The target is Trafficking protein particle complex subunit 2-like protein from Rhabditida, possibly a single domain of it.

Target sequence: MVISVAIITKESSPLYLNVSEKESSREFDIQMFIYCSLDIVDEKVFGANKTLELYLGPLISDQNFKSFGYVTSTNVKMIIVTEVGDISLKDQDIRSMFKRLHSAYCNSLSNPFYVPGQLIKSKVLDETVKEIFAT

Starting nanobody, numbered sequentially along the chain: QVQLQESGGGLVQAGGSLRLSCAASGSAKFSYPTGWYRQAPGKQRELVAAIMGSGIKIYANSVKGRFTISRDNAANTVYLQMNSLKPEDTAVYYCNVRSRVEDGYLYSYWGQGTQVTVSS

Backbone model:
Amino acid sequence: MVISVAIITKESSPLYLNVSEKESSREFDIQMFIYCSLDIVDEKVFGANKTLELYLGPLISDQNFKSFGYVTSTNVKMIIVTEVGDISLKDQDIRSMFKRLHSAYCNSLSNPFYVPGQLIKSKVLDETVKEIFAT
Amino acid sequence: QVQLQESGGGLVQAGGSLRLSCAASGSAKFSYPTGWYRQAPGKQRELVAAIMGSGIKIYANSVKGRFTISRDNAANTVYLQMNSLKPEDTAVYYCNVRSRVEDGYLYSYWGQGTQVTVSS
């Protein structure tokens, strides 16, 4: 089950962070886990094994959580956090979620009132993330 | 192997201040996310403050404006400055370090805790 979705600037500043209502009591632990995941994103993007694909795959896991990564061509980082051991979520499901998330992110930038670098306020993004949580 | 040593706890009157320290030895690196947690009698352990590898700091709402987390990488030590203490802050305070190993598994290491008691 997906428990959190984050969109983070190349400078590691959050643009969007949503934690499932079921997991709201663990919000700080999930935030810490997301920031731990960013080190692996940087390794995959700037390391010796640089990939051309936007989807990075699994990043880290612990006793409770597993993270997956995705980076846009502008170095915006996206993180999906799942419960560990959820065998119903396949790699293709996670890829599809990132494609939908990336599309919703791009839609949010088309808003003429959006100021780059600020937290994103977007109904389309919120609806997309709610659908991801329901999967 | 990681070992964490908390210090700086004690008894203080309401409105007072304490500074907690968490020193790491072994393979621990405080460039990874490091947090302070607390547990009061009869309550679940809760996150109080954390400092990320990037330097971003996160605080529980109950301590914002009163507590400050900081890190000294040269000393391999993380600090929690606690000001304007209230009796509600009475708890055992634990240091936690999250460290990654080769397989992408994130390990969590805990100190043994230091008692903070705030009298009215």

All structures and outcomes here are computed predictions, and none has been measured.

Swapping M52N, R100K, Y105N and L106I into the binder likely makes it a far poorer binder than the parent, the best design so far. In the parent, M52 of CDR2 lies against target M32 and Y35. In CDR3, R100 forms a salt bridge with target E43, Y105 covers target S61 and D62, and L106 nestles against target F33, C36 and I60. The variant has no reliable docked position, so no single swap can be blamed.

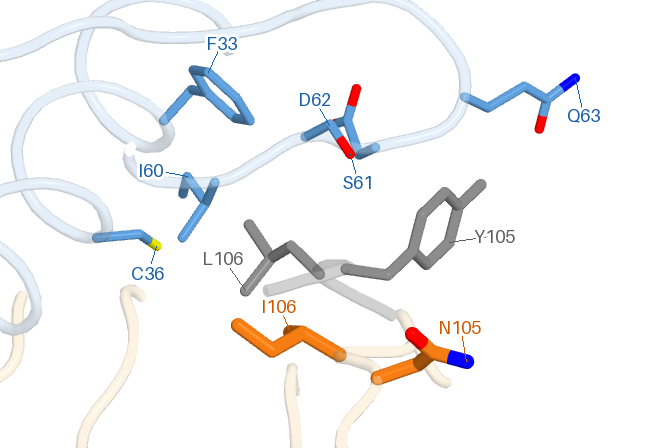
L106I and Y105N laid onto the parent's pose near target F33, C36 and I60 to Q63, with old side chains gray, new ones orange and target residues blue. Throughout, dashed lines are the polar contacts of just the one model drawn; the text follows the consensus of the predictions, so the two can differ.

With Y105R alone, the predicted interaction with the target suffers. The tyrosine rests on target S61 and D62 and hydrogen-bonds to the backbone of Q63, whereas arginine only grazes S61. A positive charge near D62 apparently does not make up for the ring's contacts.

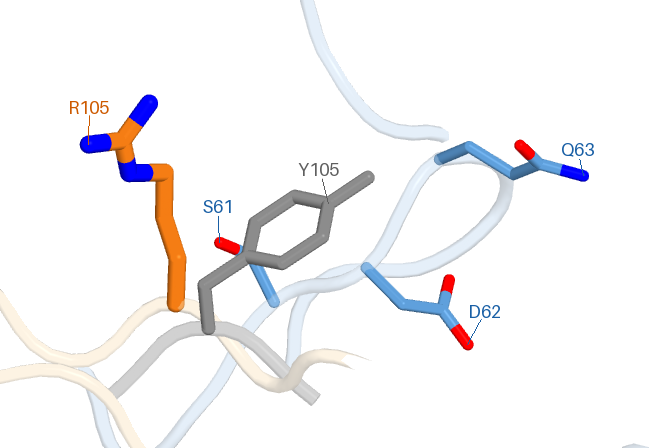
Y105R beside target S61, D62 and Q63.

With G35D, M52L, R98A and Y105R included, the binder is expected to fall far short of the parent. Binder G35, in CDR1, just brushes target M32, while binder R98 lies against target M32 and C36 and pairs with D62. No dependable pose emerges. An acid beside a nonpolar residue and a lost salt bridge are both plausible costs, but neither is isolated.

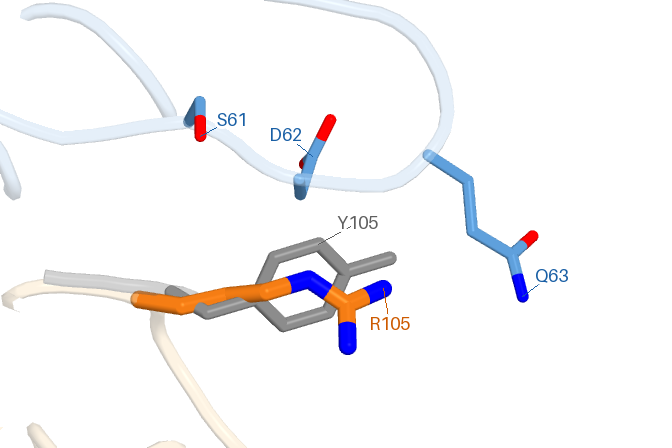
Y105R with target S61, D62 and Q63.

For the M52I and Y105R variant, predicted affinity falls relative to the parent. The shorter, branched I52 keeps target Y35 but lets go of M32, and R105 again only skims target S61. Since Y105R is unfavorable by itself, it may account for the drop.

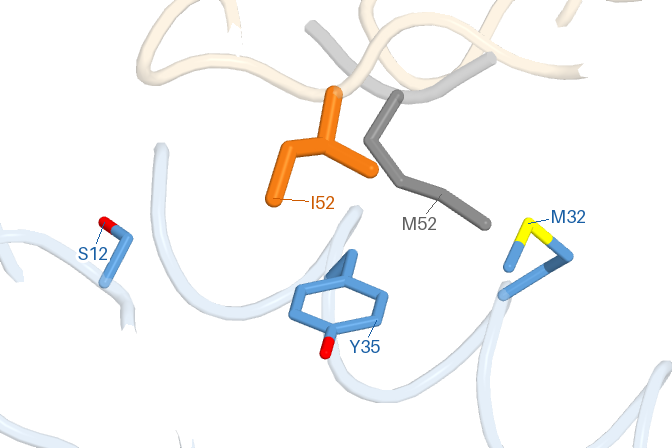
M52I near target S12, M32 and Y35.

Following I56V, R98P, R100K and L106N, the binder is predicted to hold the target much less tightly, and it cannot be placed with confidence. The parent's I56 touches target S12, and its other three residues anchor CDR3. Proline cannot reproduce R98's salt bridge, and asparagine is a polar substitute for a leucine in a nonpolar patch, so several losses may add up.

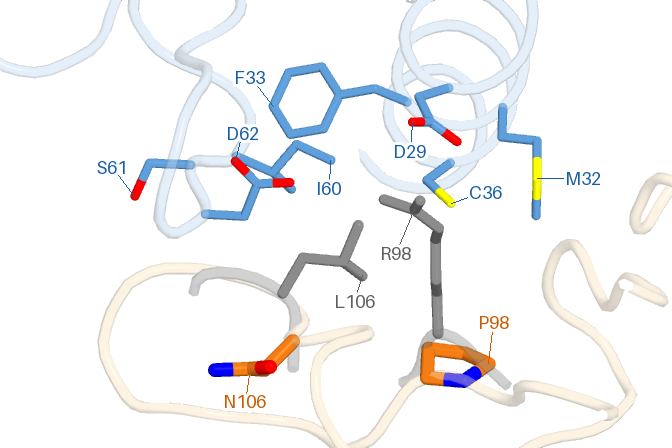
L106N and R98P laid onto the parent's pose near target M32, F33, C36, I60 and D62.

K29S leaves predicted binding essentially where it was. Neither side chain at this CDR1 position makes lasting contact with the target. Target C36 trades binder R98 for M52 as a neighbor, with no evident benefit, and the starting design remains the parent.

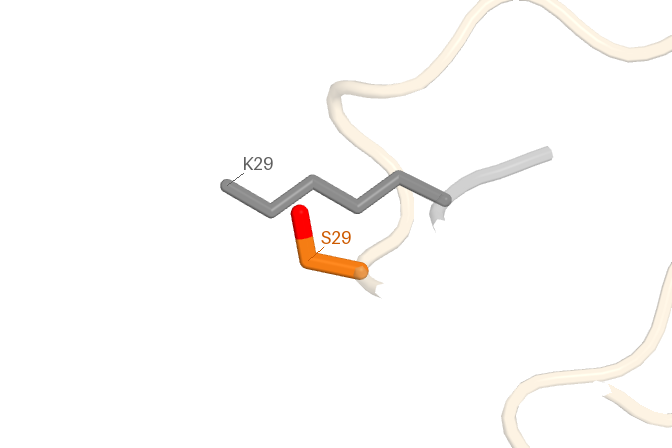
K29S, with no target residue close enough to draw.

M52I and R100L together give a binder likely on par with the parent. L100 gives up the salt bridge to target E43, but keeps I40 and adds I60, suggesting that nonpolar packing can replace the charge pair. I52 again loses target M32, which binder P33 now touches. Neither swap is kept.

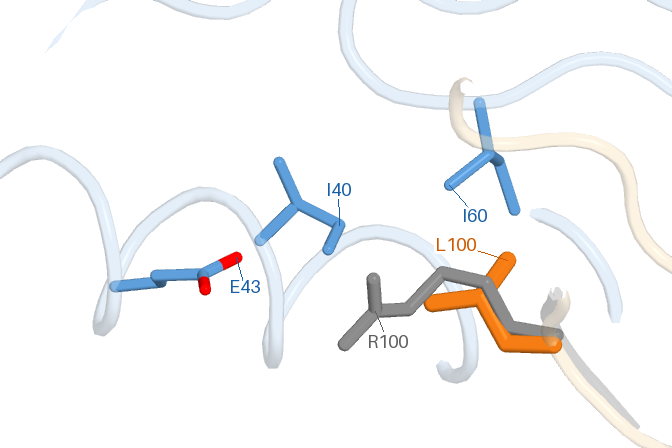
R100L among target I40, E43 and I60.

With P33A and G53R, the modelled interaction benefits. In CDR2, G53 has no steady partner, whereas arginine reaches target D39 and forms a salt bridge. In CDR1, position 33 shifts from target C36 to M32, and binder R98 also leaves C36. The new charge pair is the most obvious explanation, although the swaps are not tested separately. This variant becomes the parent.

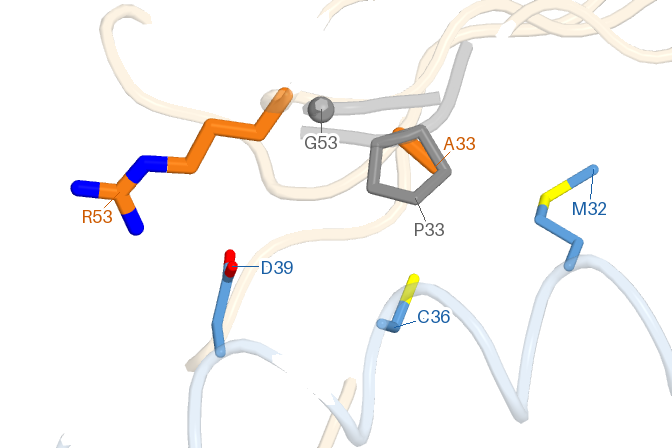
P33A and G53R with target M32, C36 and D39.

With V101M included, the binder should track the parent closely in predicted binding. Neither valine nor methionine engages the target from this CDR3 position. Binder L106 picks up target F33, but that brings no clear advantage, and the parent stands.

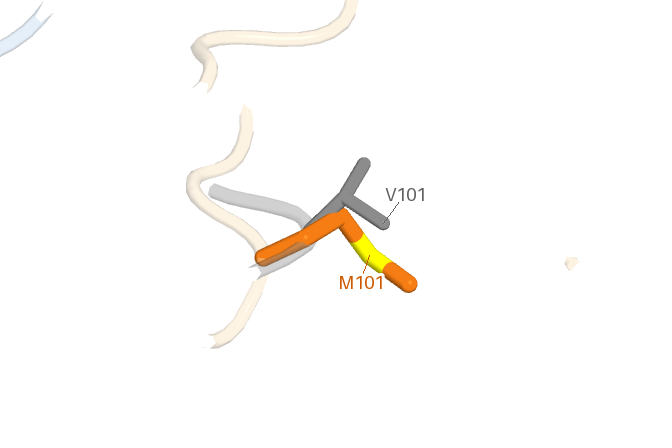
V101M, with no target residue within drawing range.

For the G104V variant, computed affinity stays level. Binder G104 forms a backbone-to-backbone hydrogen bond with S61, on a target strand. Valine preserves it and adds contact with target I60. There seems to be room for a small side chain but little reward, and glycine stays.

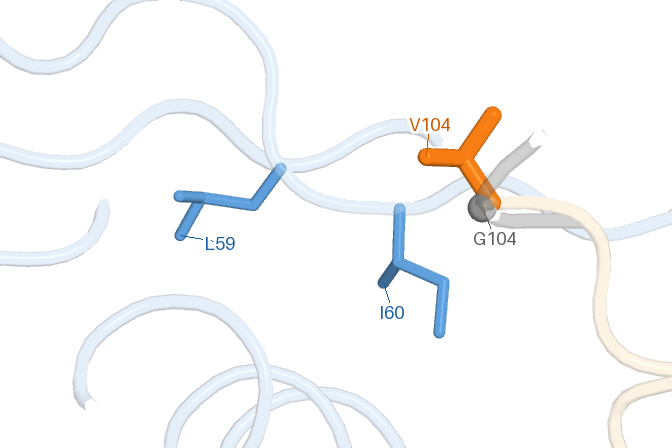
G104V beside target L59 and I60.

Following G104A and L106Y, the binder is expected to bind less tightly. Both positions keep their backbone bonds to target S61, and A104 touches I60. Y106, however, retains target I60 while losing C36, and binder I58 loses target Q31. Because position 104 tolerates valine, the likelier cause is the tyrosine, whose bulky, polar-tipped ring may fit less well than leucine.

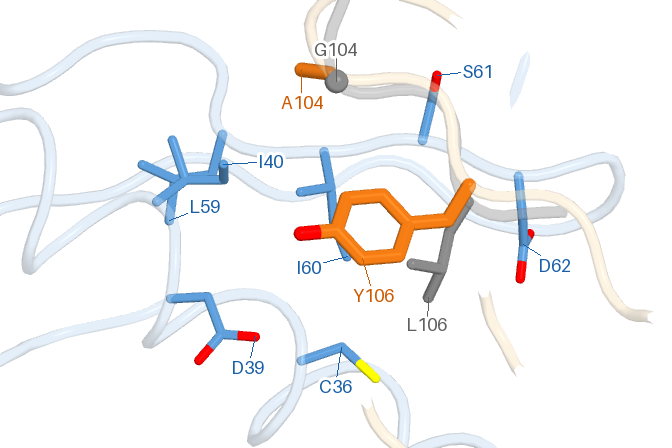
L106Y and G104A near target C36, I40, I60 and S61.

Combining M52I with G104V moves predicted binding neither up nor down. Here I52 holds both target M32 and Y35, and V104 again adds I60, while binder A50 slips away from target M32. These exchanges among nonpolar contacts appear to balance, and the parent is unchanged.

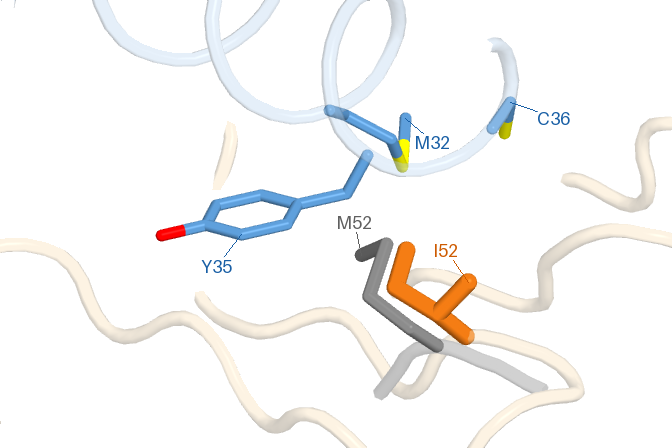
M52I against target M32, Y35 and C36.

S54N and I58L, both in CDR2, likely make a better binder than the parent. S54 has no stable contact, and asparagine only brushes target S12. L58 meets the same target residues as isoleucine: Q31, M32 and Y35. Leucine's different branching may fit this helix more comfortably, but the contacts do not explain the gain. Both swaps are carried forward.

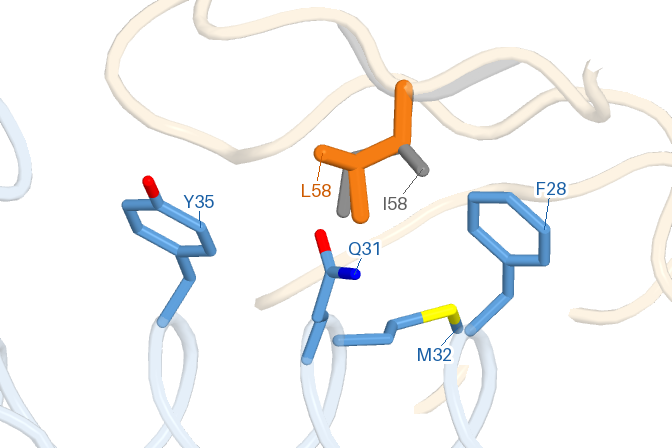
I58L with target F28, Q31, M32 and Y35.

With R100L and Y105R, the computed interaction suffers. L100 exchanges the salt bridge to target E43 for contact with I60, and R105 gives up the tyrosine's hold on target D62 and Q63. Elsewhere, binder Y37 gains target D29 and L106 gains F33, while I56 loses S12. The result resembles that of Y105R alone.

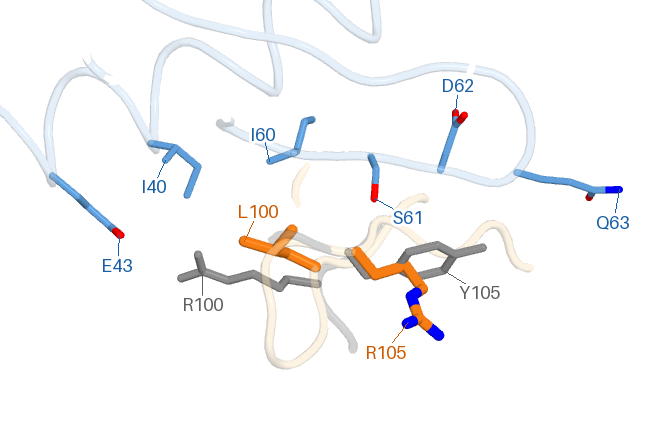
Y105R and R100L near target I40, E43, I60, S61 and D62.

With Y32L included, the binder is predicted to outbind the parent. At this CDR1 position, both side chains lie against target C36 and D39, and binder L106 now reaches target F33. The smaller leucine may let the loops settle more closely on the helix, though the same F33 contact brings no gain with V101M. As a lone swap, Y32L earns the credit and joins the parent.

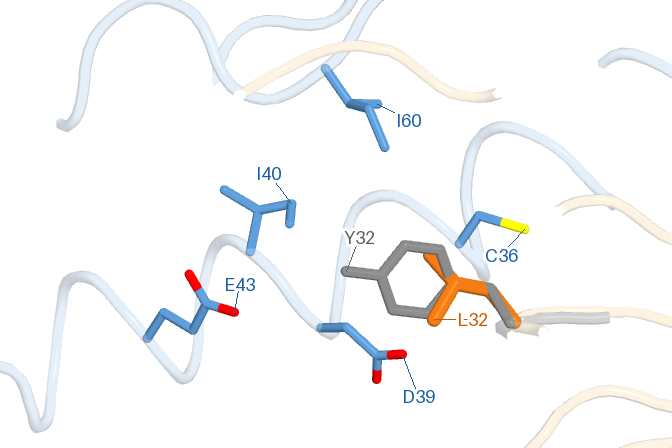
Y32L beside target C36, D39 and I40.

For the A33K, I56M, L58F and L106F variant, predicted affinity falls sharply, and no credible pose is found. In the parent, A33 touches target M32, I56 touches Y35, L58 spans Q31, M32 and Y35, and L106 fits against F33, C36 and I60. Each swap puts a longer or bulkier side chain into an existing contact, so crowding is a reasonable guess.

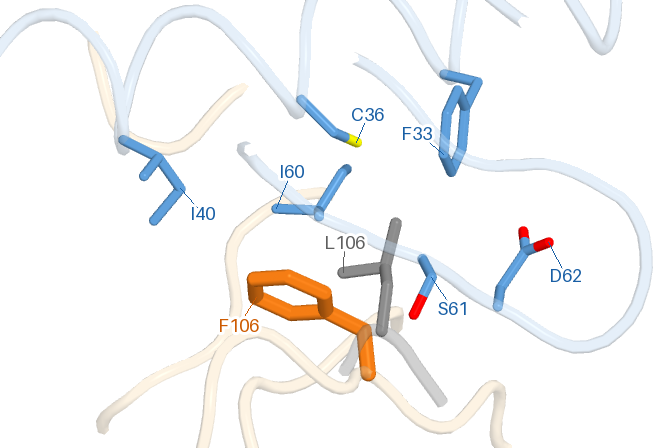
L106F near target F33, C36, I40 and I60.

Following F30N, S99K, R100L and Y105R, the binder is expected to bind more tightly. Positions 30 and 99 have no steady target contact before or after. L100 lies against target I40 and I60, and R105 again only grazes S61. Target E43, released by R100, now pairs with binder R53, and binder L32 gains target I40. Meanwhile binder A33 loses target M32, L58 loses Q31, and R98 loses a salt bridge to D29.

R100L and Y105R are unfavorable as a pair on an earlier parent, so the difference presumably involves F30N, S99K or the inherited L32. Keeping E43 paired may help, but no swap can be credited individually. All four are kept.

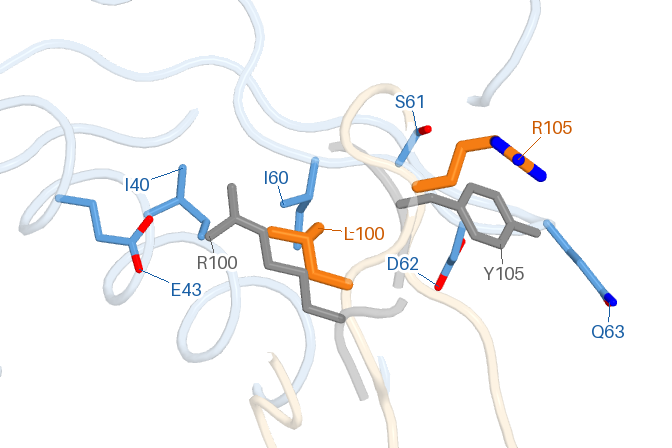
R100L and Y105R with target I40, E43, I60, S61 and D62.

This last variant is the best overall, with a confidently modelled interface and far better predicted binding than the start. It carries F30N, Y32L, P33A, G53R, S54N, I58L, S99K, R100L and Y105R.

Final sequence: QVQLQESGGGLVQAGGSLRLSCAASGSAKNSLATGWYRQAPGKQRELVAAIMRNGIKLYANSVKGRFTISRDNAANTVYLQMNSLKPEDTAVYYCNVRKLVEDGRLYSYWGQGTQVTVSS

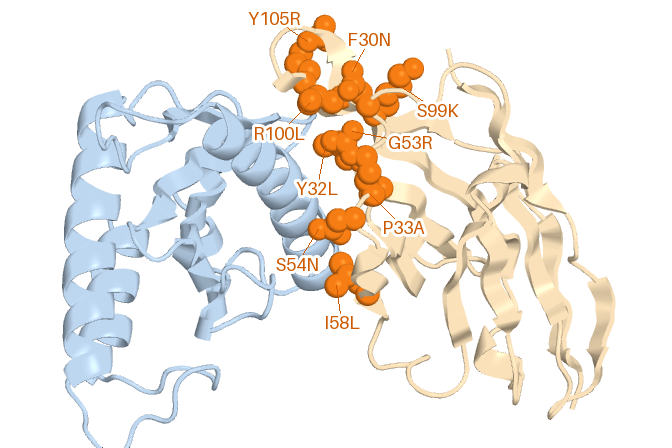
The final complex, with the target pale blue, the binder pale orange and side chains that differ from the start as orange spheres.

The predictions favor a binder that covers the target's helical face with moderately sized nonpolar side chains. Binder L47, A50, M52, I56, L58 and A60 share target F28, M32 and Y35, while leucines at binder 32, 100 and 106 cover target F33, C36, I40 and I60. Isoleucine is tolerated at position 52.

Polar contacts border this core. The favored design has arginine at 53 for target D39 and E43, arginine at 98 for target D62, and tyrosine at 37 to hydrogen-bond with target D29. The backbones of binder 104 and 106 bond to target S61, with glycine sufficient at 104.

The predictions argue against enlarging several core side chains at once, and every variant that replaces R98 or L106 fares worse, although always alongside other swaps. Y105R is unfavorable alone, so its presence in the best design is no reason to copy it. Single swaps at the noncontacting positions 29 and 101 offer no predicted gain.